Changes to a nanobody against cold shock-like protein CspB

The target is cold shock-like protein CspB: MSNKMTGLVKWFNADKGFGFISPVDGSKDVFVHFSAIQNDNYRTLFEGQKVTFSIESGAKGPAAANVIITD

The starting nanobody, numbered sequentially along its chain, is: QVQLVESGGGLVQAGGSLRLSCAASGFTFSTNVMHWYRQAPGKEREWVAAIVIRRGVTHYADSVKGRFTISRDNAKNTVYLQMNSLKPEDTAVYYCNVRTHLGLWEQPNYWGQGTQVTVSA

The two are predicted to dock like this:
């Protein structure tokens, strides 16, 4: 099971449905697709939001999973 | 080349204040998240604060909320950490950090050399 991580939304392109998260543990930025967002009616993120997430392996490298907005 | 240069560290008595600076170059400042970390001897590196540059949105570790303020000056490509009400446990080397990419698929992690903050009782 992947450890739960905290990060900050660096940017998110709502039209294309993807962006990047900057983890607070000092690791590299992580790709996020809208389908990984667990929040209610809106599967989008806004620049500056704080999230929790885990990292899973993807075809193009690591990607965020189980993304939850925490503030 | 990406460069991050911290300054402003020093020796201060408990209850005092210091302002750290991180001068950034070699990447697009405005589209990035800038972080401050610190590492005390014998301890793991600890996240302190971050600022999402474009919108100016700030986040802090619980241990520093209300005492530290992160800010930026976009004209100078510089991030600041104002540290008030300093405690001996704030003693550490402070590092600024950015994760940015110069190519399409790489997101290298860049760290400054650090600046020492020492808080005497």
């Amino acid at each position: 099971m992947s450890n739960k991580m905290t990060g900050l939304v660096k940017w998110f392109n709502a039209d294309k449905g993807f962006g990047f998260i900057s983890p607070v543990d000092g690791s590299k930025d992580v790709f996020v697709h809208f389908s990984a967002i667990q929040n209610d009616n809106y599967r989008t993120l806004f620049e500056g939001q704080k999230v929790t997430f885990s990292i899973e392996s993807g075809a193009k490298g690591p990607a965020a999973a189980n993304v939850i907005i925490t503030d | 080349q990406v460069q991050l240069v911290e300054s402003g560290g020093g020796l201060v008595q408990a209850g005092g204040s210091l302002r750290l600076s991180c001068a950034a170059s070699g990447f697009t400042f405005s589209t990035n998240v800038m972080h401050w970390y610190r590492q005390a001897p014998g301890k793991e590196r600890e996240w302190v604060a971050a600022i999402v540059i474009r919108r100016g949105v700030t986040h802090y570790a619980d241990s520093v909320k209300g005492r530290f303020t992160i800010s930026r000056d976009n004209a100078k490509n510089t991030v600041y950490l104002q540290m008030n009400s300093l405690k001996p446990e704030d003693t550490a080397v402070y590092y600024c950090n950015v994760r940015t990419h110069l190519g399409l698929w790489e997101q290298p992690n860049y760290w400054g050399q650090g600046t020492q903050v020492t808080v005497s009782a």

Every structure and binding effect here is computed rather than measured.

Trial 1. Arg99Lys+Thr100Ala vs. the running best, initially the starting design: predicted worse. In the binder's CDR3, Arg99 forms a salt bridge with target Asp29 and hydrogen bonds to target Ser22 and the backbone of Pro23 and Ser27. Lysine keeps the Pro23 bond and a main-chain bond to target Lys10 but loses the other links, so positive charge alone does not reproduce them. Binder Thr100 only grazes Lys10, though its share in the result is not isolated.

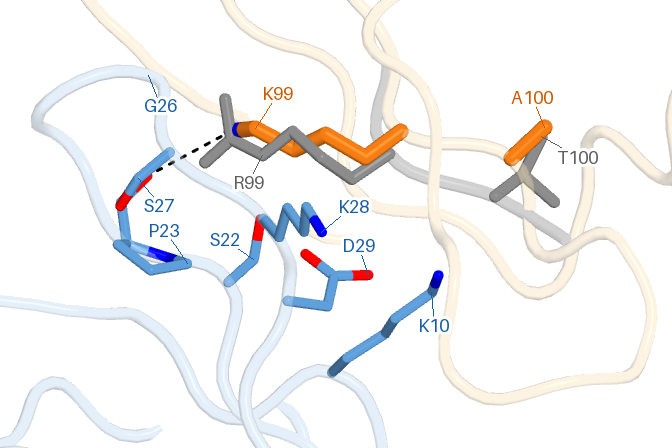
Arg99Lys+Thr100Ala, with old side chains gray, new ones orange, and target residues including Lys10, Ser22 and Asp29 blue. Dashes in these pictures mark polar contacts in a single prediction; only those that persist from model to model count as bonds in the text.

Trial 2. Computed against the running best, Val57Leu+Arg99Gln is strongly negative for binding. Binder Val57, in CDR2, rests on target Gly48 before the change, and the variant has no reliable placement on the target. Glutamine cannot form the salt bridge to target Asp29 and leucine needs more room than valine, so either could contribute.

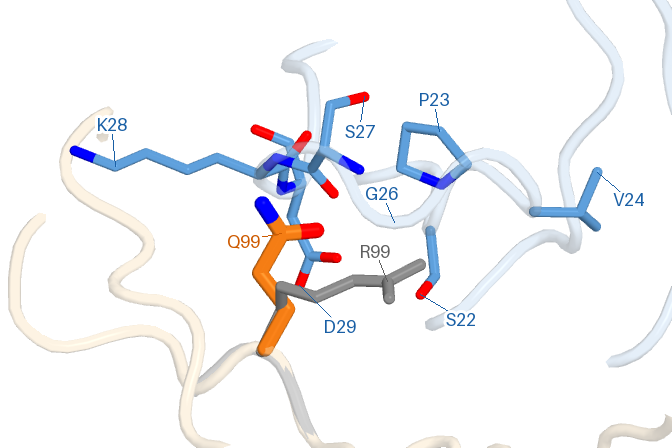
Arg99Gln laid onto the earlier design's pose, beside target Ser22, Pro23, Ser27 and Asp29.

Trial 3. The Val52Ile variant is predicted to bind less strongly than the running best. This CDR2 side chain still lies against target Glu47 and Gly48, but binder Asn32 loses its hydrogen bond to target Lys10, and binder Val33 leaves target Ser22. Binder Arg99 trades its bond to the backbone of target Pro23 for one to Gly26. The extra methyl group apparently shifts the fit well beyond its own position.

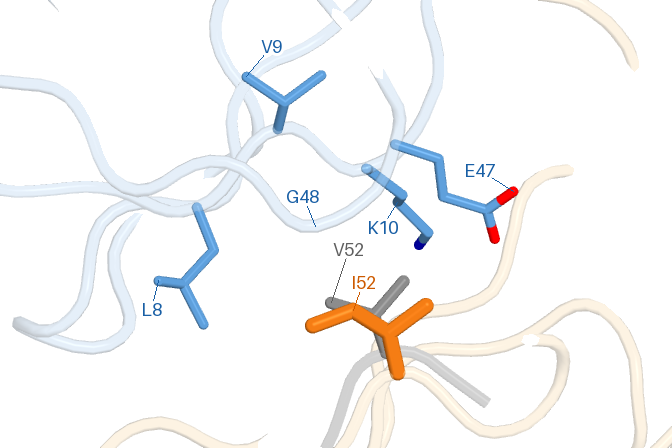
Val52Ile with target Lys10, Glu47 and Gly48.

Trial 4. Asn32Trp+Gln107Arg vs. the running best: predicted far worse. Binder Asn32, in CDR1, hydrogen bonds to target Lys10, while Gln107, in CDR3, sits against target Phe20 and Asp29. Both replacements are larger and may crowd these sites, but the modelled complex is too uncertain to show new contacts.

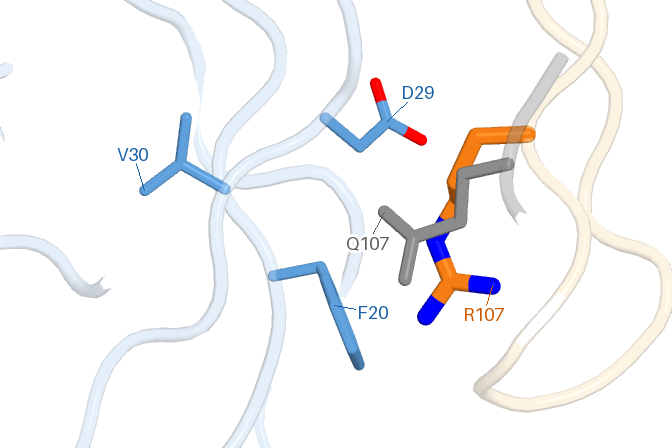
Gln107Arg near target Phe20, Asp29 and Val30.

Trial 5. For Thr100Val+Trp105Phe, the computed outcome against the running best is positive for binding. Both positions lie in CDR3. Valine gives up threonine's faint touch on target Lys10, and phenylalanine just brushes target Lys60, where tryptophan has no lasting contact. Such marginal contacts do not explain the gain. Both changes are carried forward.

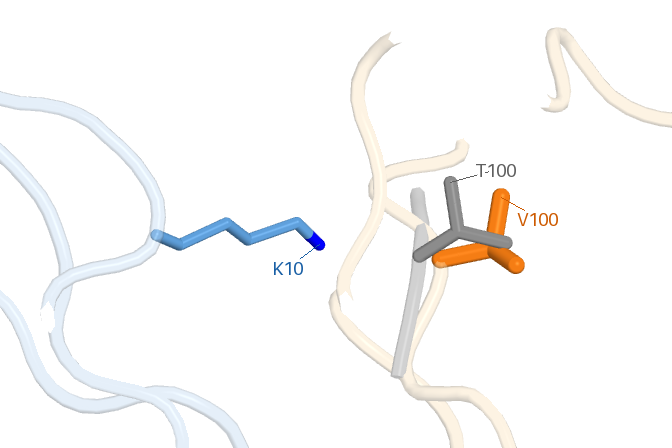
Thr100Val beside target Lys10.

Trial 6. It seems from the prediction that Val33Glu+Arg55Ser binds far less strongly than the running best. Binder Val33, in CDR1, fits against target Lys10 and Ser22, and Arg55, in CDR2, leans on target Glu47. The variant finds no dependable binding position. Burying a carboxylate in place of valine may cost more than the nearby lysine repays, although the serine could also matter.

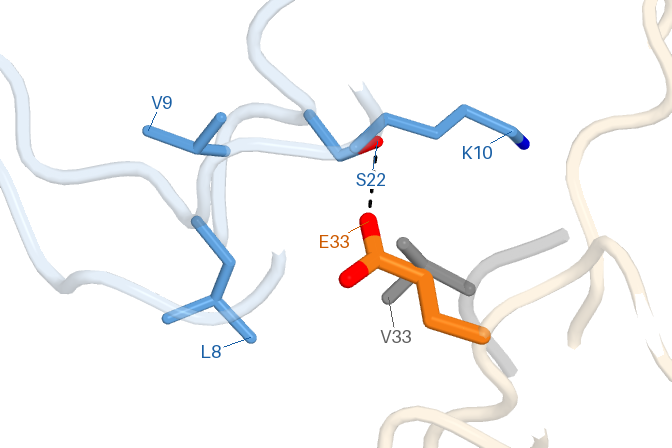
Val33Glu with target Leu8, Val9, Lys10 and Ser22.

Trial 7. Thr31Asp+Arg99Ile vs. the running best: predicted much worse. Binder Thr31, in CDR1, hardly reaches target Lys10, whereas Arg99 is closely tied to the target stretch from Ser22 to Asp29. An isoleucine side chain offers neither charge nor hydrogen bonds there. With no trustworthy structure for the variant, that loss cannot be separated from the effect of the new aspartate.

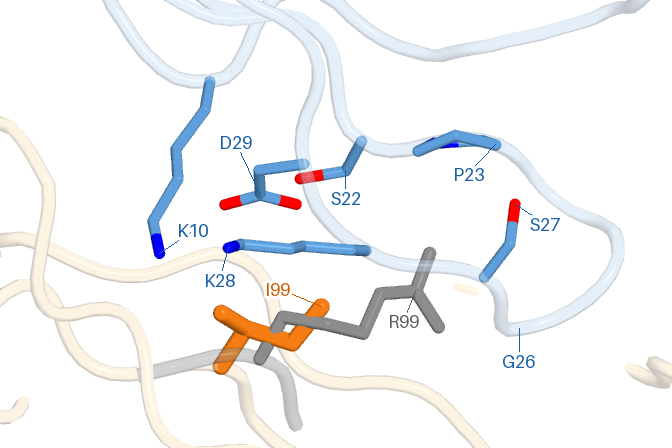
Arg99Ile among target Lys10, Ser22, Gly26 and Asp29.

Trial 8. Computed against the running best, Asn32Gln+Arg99Thr is flat for binding. Binder Gln32 keeps the hydrogen bond to target Lys10. Thr99 keeps its main-chain bond to Lys10 and touches target Asp29, but arginine's salt bridge and other hydrogen bonds disappear, as does the bond from binder Asn109 to target Gly26. New packing may compensate: binder Tyr37, Gln107 and Trp111 meet target Asp25, Phe20 and Gly26, respectively. Arg99 is thus replaceable in at least this setting. Neither change is kept.

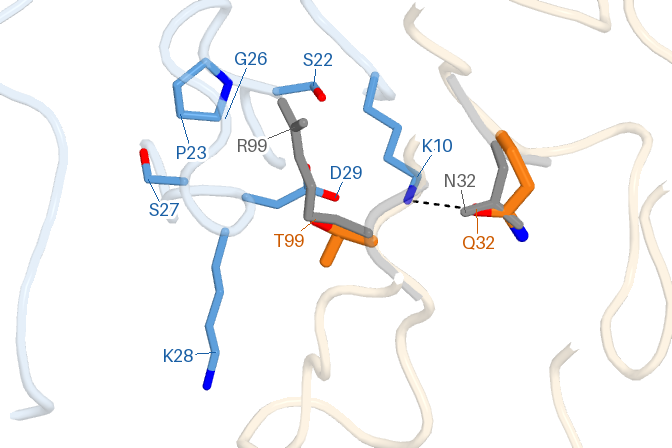
Asn32Gln+Arg99Thr with target Lys10, Ser22, Gly26 and Asp29.

Trial 9. The Val33Tyr+Arg55Asn variant is expected to bind much more weakly than the running best. Tyrosine puts a large ring where binder Val33 meets target Lys10 and Ser22, and asparagine shortens the side chain beside target Glu47. Crowding at position 33 is plausible, but no well-defined complex emerges to confirm it.

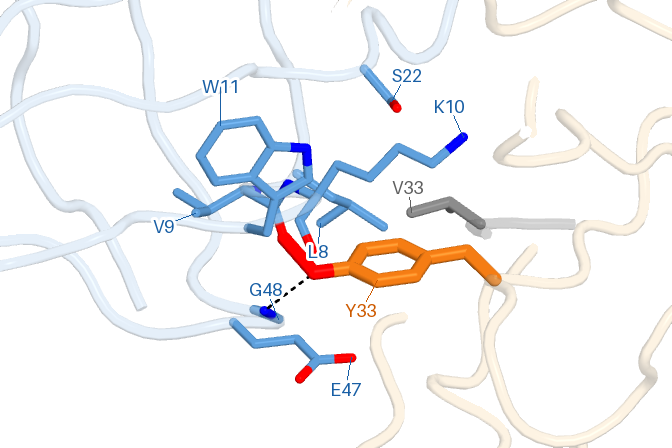
Val33Tyr near target Lys10, Ser22, Glu47 and Gly48.

Trial 10. Val52Arg+His101Ile vs. the running best: predicted far worse. Binder His101, in CDR3, lies on target Phe20 and hydrogen bonds to Asp29, a bond isoleucine cannot make. Arginine could in principle pair with target Glu47, but it is a long residue for a position where even isoleucine is unfavorable. Both explanations are inferences, since the variant's placement is unresolved.

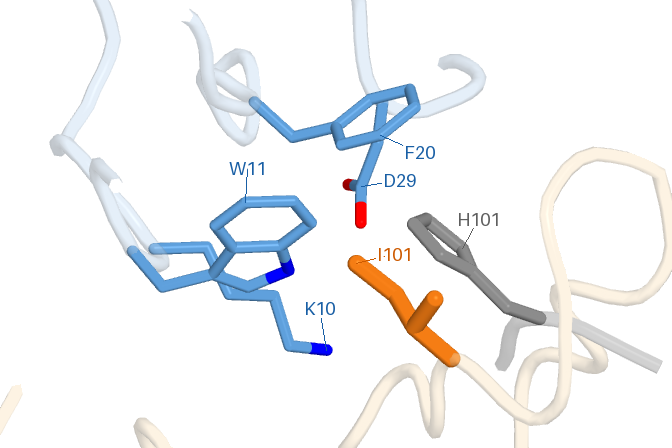
His101Ile with target Lys10, Trp11, Phe20 and Asp29.

Trial 11. For Asn32Ile+Val52Thr, computed binding is about level with the running best. Binder Ile32 loses the hydrogen bond to target Lys10 and only skims it. Thr52, close to valine in size, adds a hydrogen bond to target Glu47, as does the backbone of binder Arg55, and binder Gln107 gains contact with target Phe20. Gains and losses may cancel. The running best stays as it is.

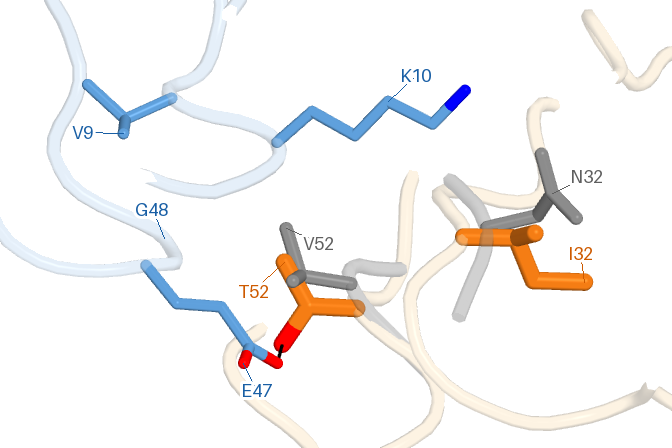
Asn32Ile+Val52Thr beside target Val9, Lys10, Glu47 and Gly48.

Trial 12. As modelled, Val33Phe+Arg54Ala seems to bind less strongly than the running best. Binder Phe33 spreads over target Leu8, Val9, Lys10, Glu47 and Gly48, yet hydrogen bonds vanish from binder Asn32, His35 and Tyr37 to target Lys10, Ser22 and Gly26, respectively. Alanine also removes the salt bridge between CDR2 and target Glu47. The ring may displace its neighbors, and its wider contact evidently does not offset the combined losses.

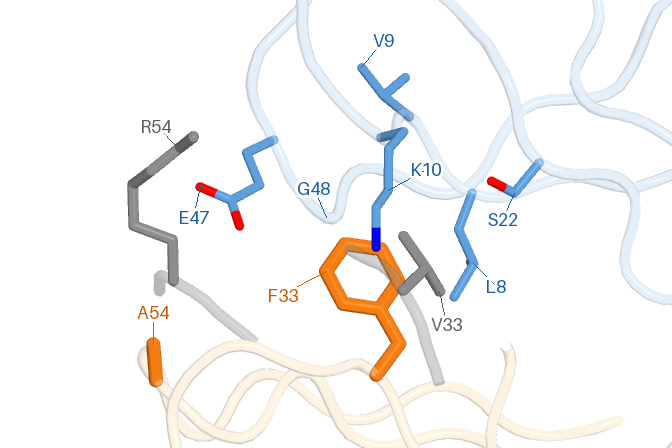
Val33Phe+Arg54Ala with target Leu8, Lys10, Ser22 and Glu47.

Trial 13. His35Phe+Arg99Met vs. the running best: predicted much worse. Binder His35, in CDR1, and Arg99 both hydrogen bond to target Ser22. Their nonpolar replacements would leave that hydroxyl without these partners, which may be why the variant cannot be placed convincingly.

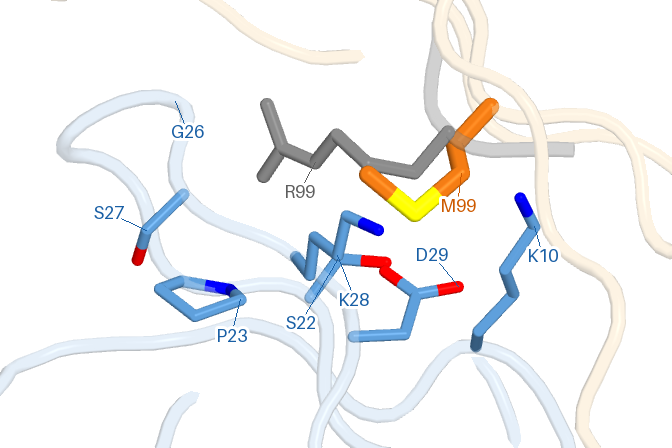
Arg99Met near target Ser22, Pro23, Ser27 and Asp29.

Trial 14. Computed against the running best, Val57Trp+His101Gln is sharply negative for binding. Tryptophan may be too bulky where binder Val57 meets target Gly48, and glutamine, though still polar, lacks the ring that His101 lays on target Phe20. The resulting geometry is too doubtful to tell which matters more.

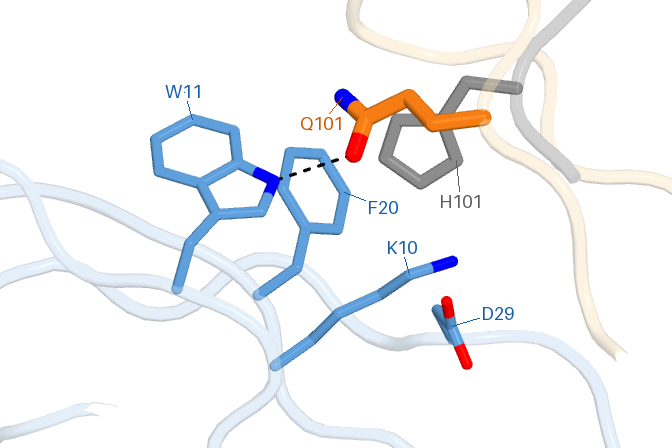
His101Gln beside target Lys10, Trp11, Phe20 and Asp29.

Trial 15. The Arg55Val+Leu102Tyr variant is predicted to bind more strongly than the running best. Binder Val55 rests against target Glu47 as arginine does, and no salt bridge is sacrificed, since that comes from binder Arg54. In CDR3, neither leucine nor tyrosine at 102 holds a stable contact with the target. The contacts leave the improvement unexplained, and both changes join the running best.

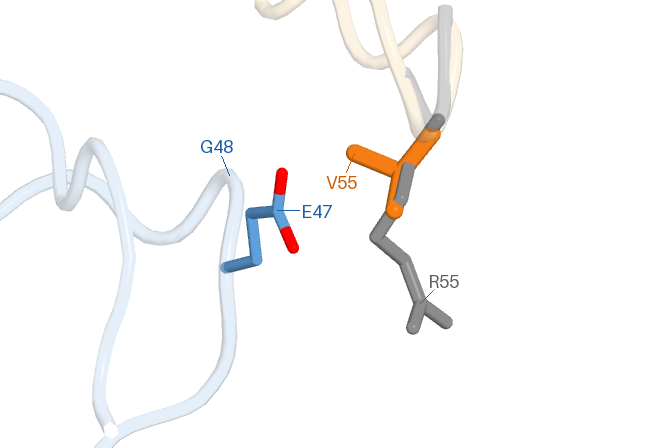
Arg55Val with target Glu47 and Gly48.

Trial 16. Pro108Glu vs. the running best: predicted far better. Proline at this CDR3 position makes no persistent contact, and glutamate only grazes target Lys28. The larger differences are nearby: binder Leu104 now packs against target Trp11 and Phe18, and the backbone of binder Gln107 hydrogen bonds to Lys28. Removing proline's constraint probably lets the loop settle onto the target, perhaps helped by attraction between glutamate and lysine. The change is carried forward.

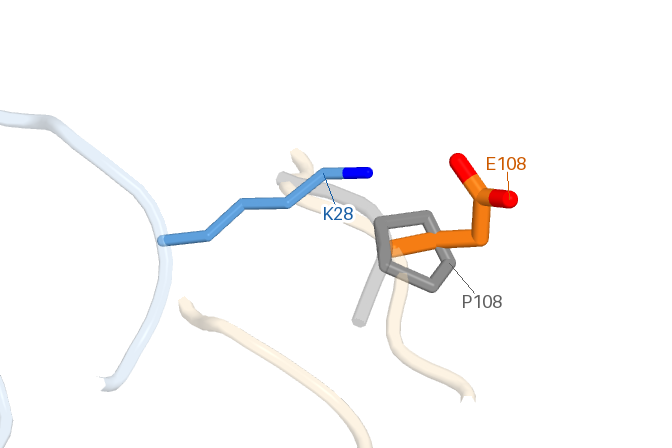
Pro108Glu beside target Lys28.

Trial 17. For Asn32Asp+Gln107Glu, the computed outcome against the running best is strongly negative for binding. Despite its complementary charge, binder Asp32 loses the hydrogen bond to target Lys10. Glu107 still bonds to the backbone of target Asp29, but brings a negative charge close to that residue's carboxylate and loses the main-chain bond to target Lys28. Binder Val52 and Trp111 also come away from target Glu47 and Gly26. Repulsion is a likely contributor, though neither change is tested alone.

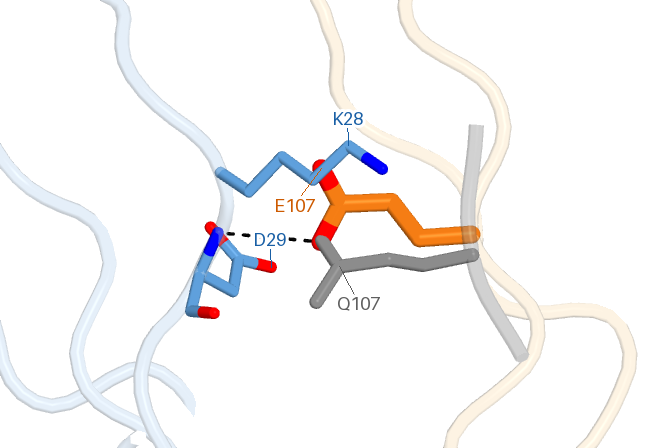
Gln107Glu with target Lys28 and Asp29.

The overall best is the design from trial 16, carrying Arg55Val+Thr100Val+Leu102Tyr+Trp105Phe+Pro108Glu. It is predicted to bind far better than the starting design, and its interface is modelled with confidence.

Its sequence is: QVQLVESGGGLVQAGGSLRLSCAASGFTFSTNVMHWYRQAPGKEREWVAAIVIRVGVTHYADSVKGRFTISRDNAKNTVYLQMNSLKPEDTAVYYCNVRVHYGLFEQENYWGQGTQVTVSA

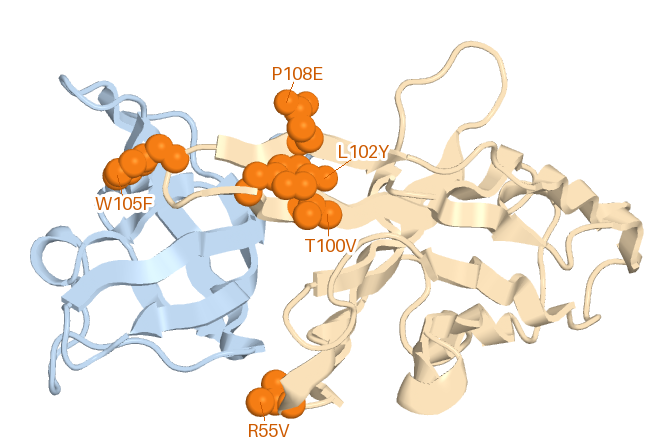
The whole final complex, with the target pale blue, the binder pale orange and the side chains that differ from the start as orange spheres.

The predictions favor a binder that offers polar partners to the target stretch from Ser22 to Asp29. Binder His35 and Arg99 bond to Ser22, His101 bonds to Asp29, and Tyr37, Arg99, Gln107 and Asn109 bond to the target backbone, with framework Trp47 and Trp111 covering target Val24 and Gly26. Arginine is the best-supported choice at 99, although threonine holds level alongside Gln32.

Around target Lys10, Glu47 and Gly48, they favor compact binder side chains: valine at 33, 55 and 57, and valine or possibly threonine at 52. Beside these, binder Asn32 bonds to Lys10, Arg54 pairs with Glu47, and His59 bonds to the backbone of Gly48. In CDR3 they favor glutamate over proline at 108, the clearest gain from a single change, with hydrophobic Leu104 on target Trp11, Phe18 and Phe20, and binder Phe105 on target Phe31.

The predictions argue against extra bulk at binder position 52. On the weaker evidence of paired changes, they also disfavor large or charged residues at 33, larger ones at 57, nonpolar replacements at 35, 99 and 101, and an acid at 107 beside target Asp29.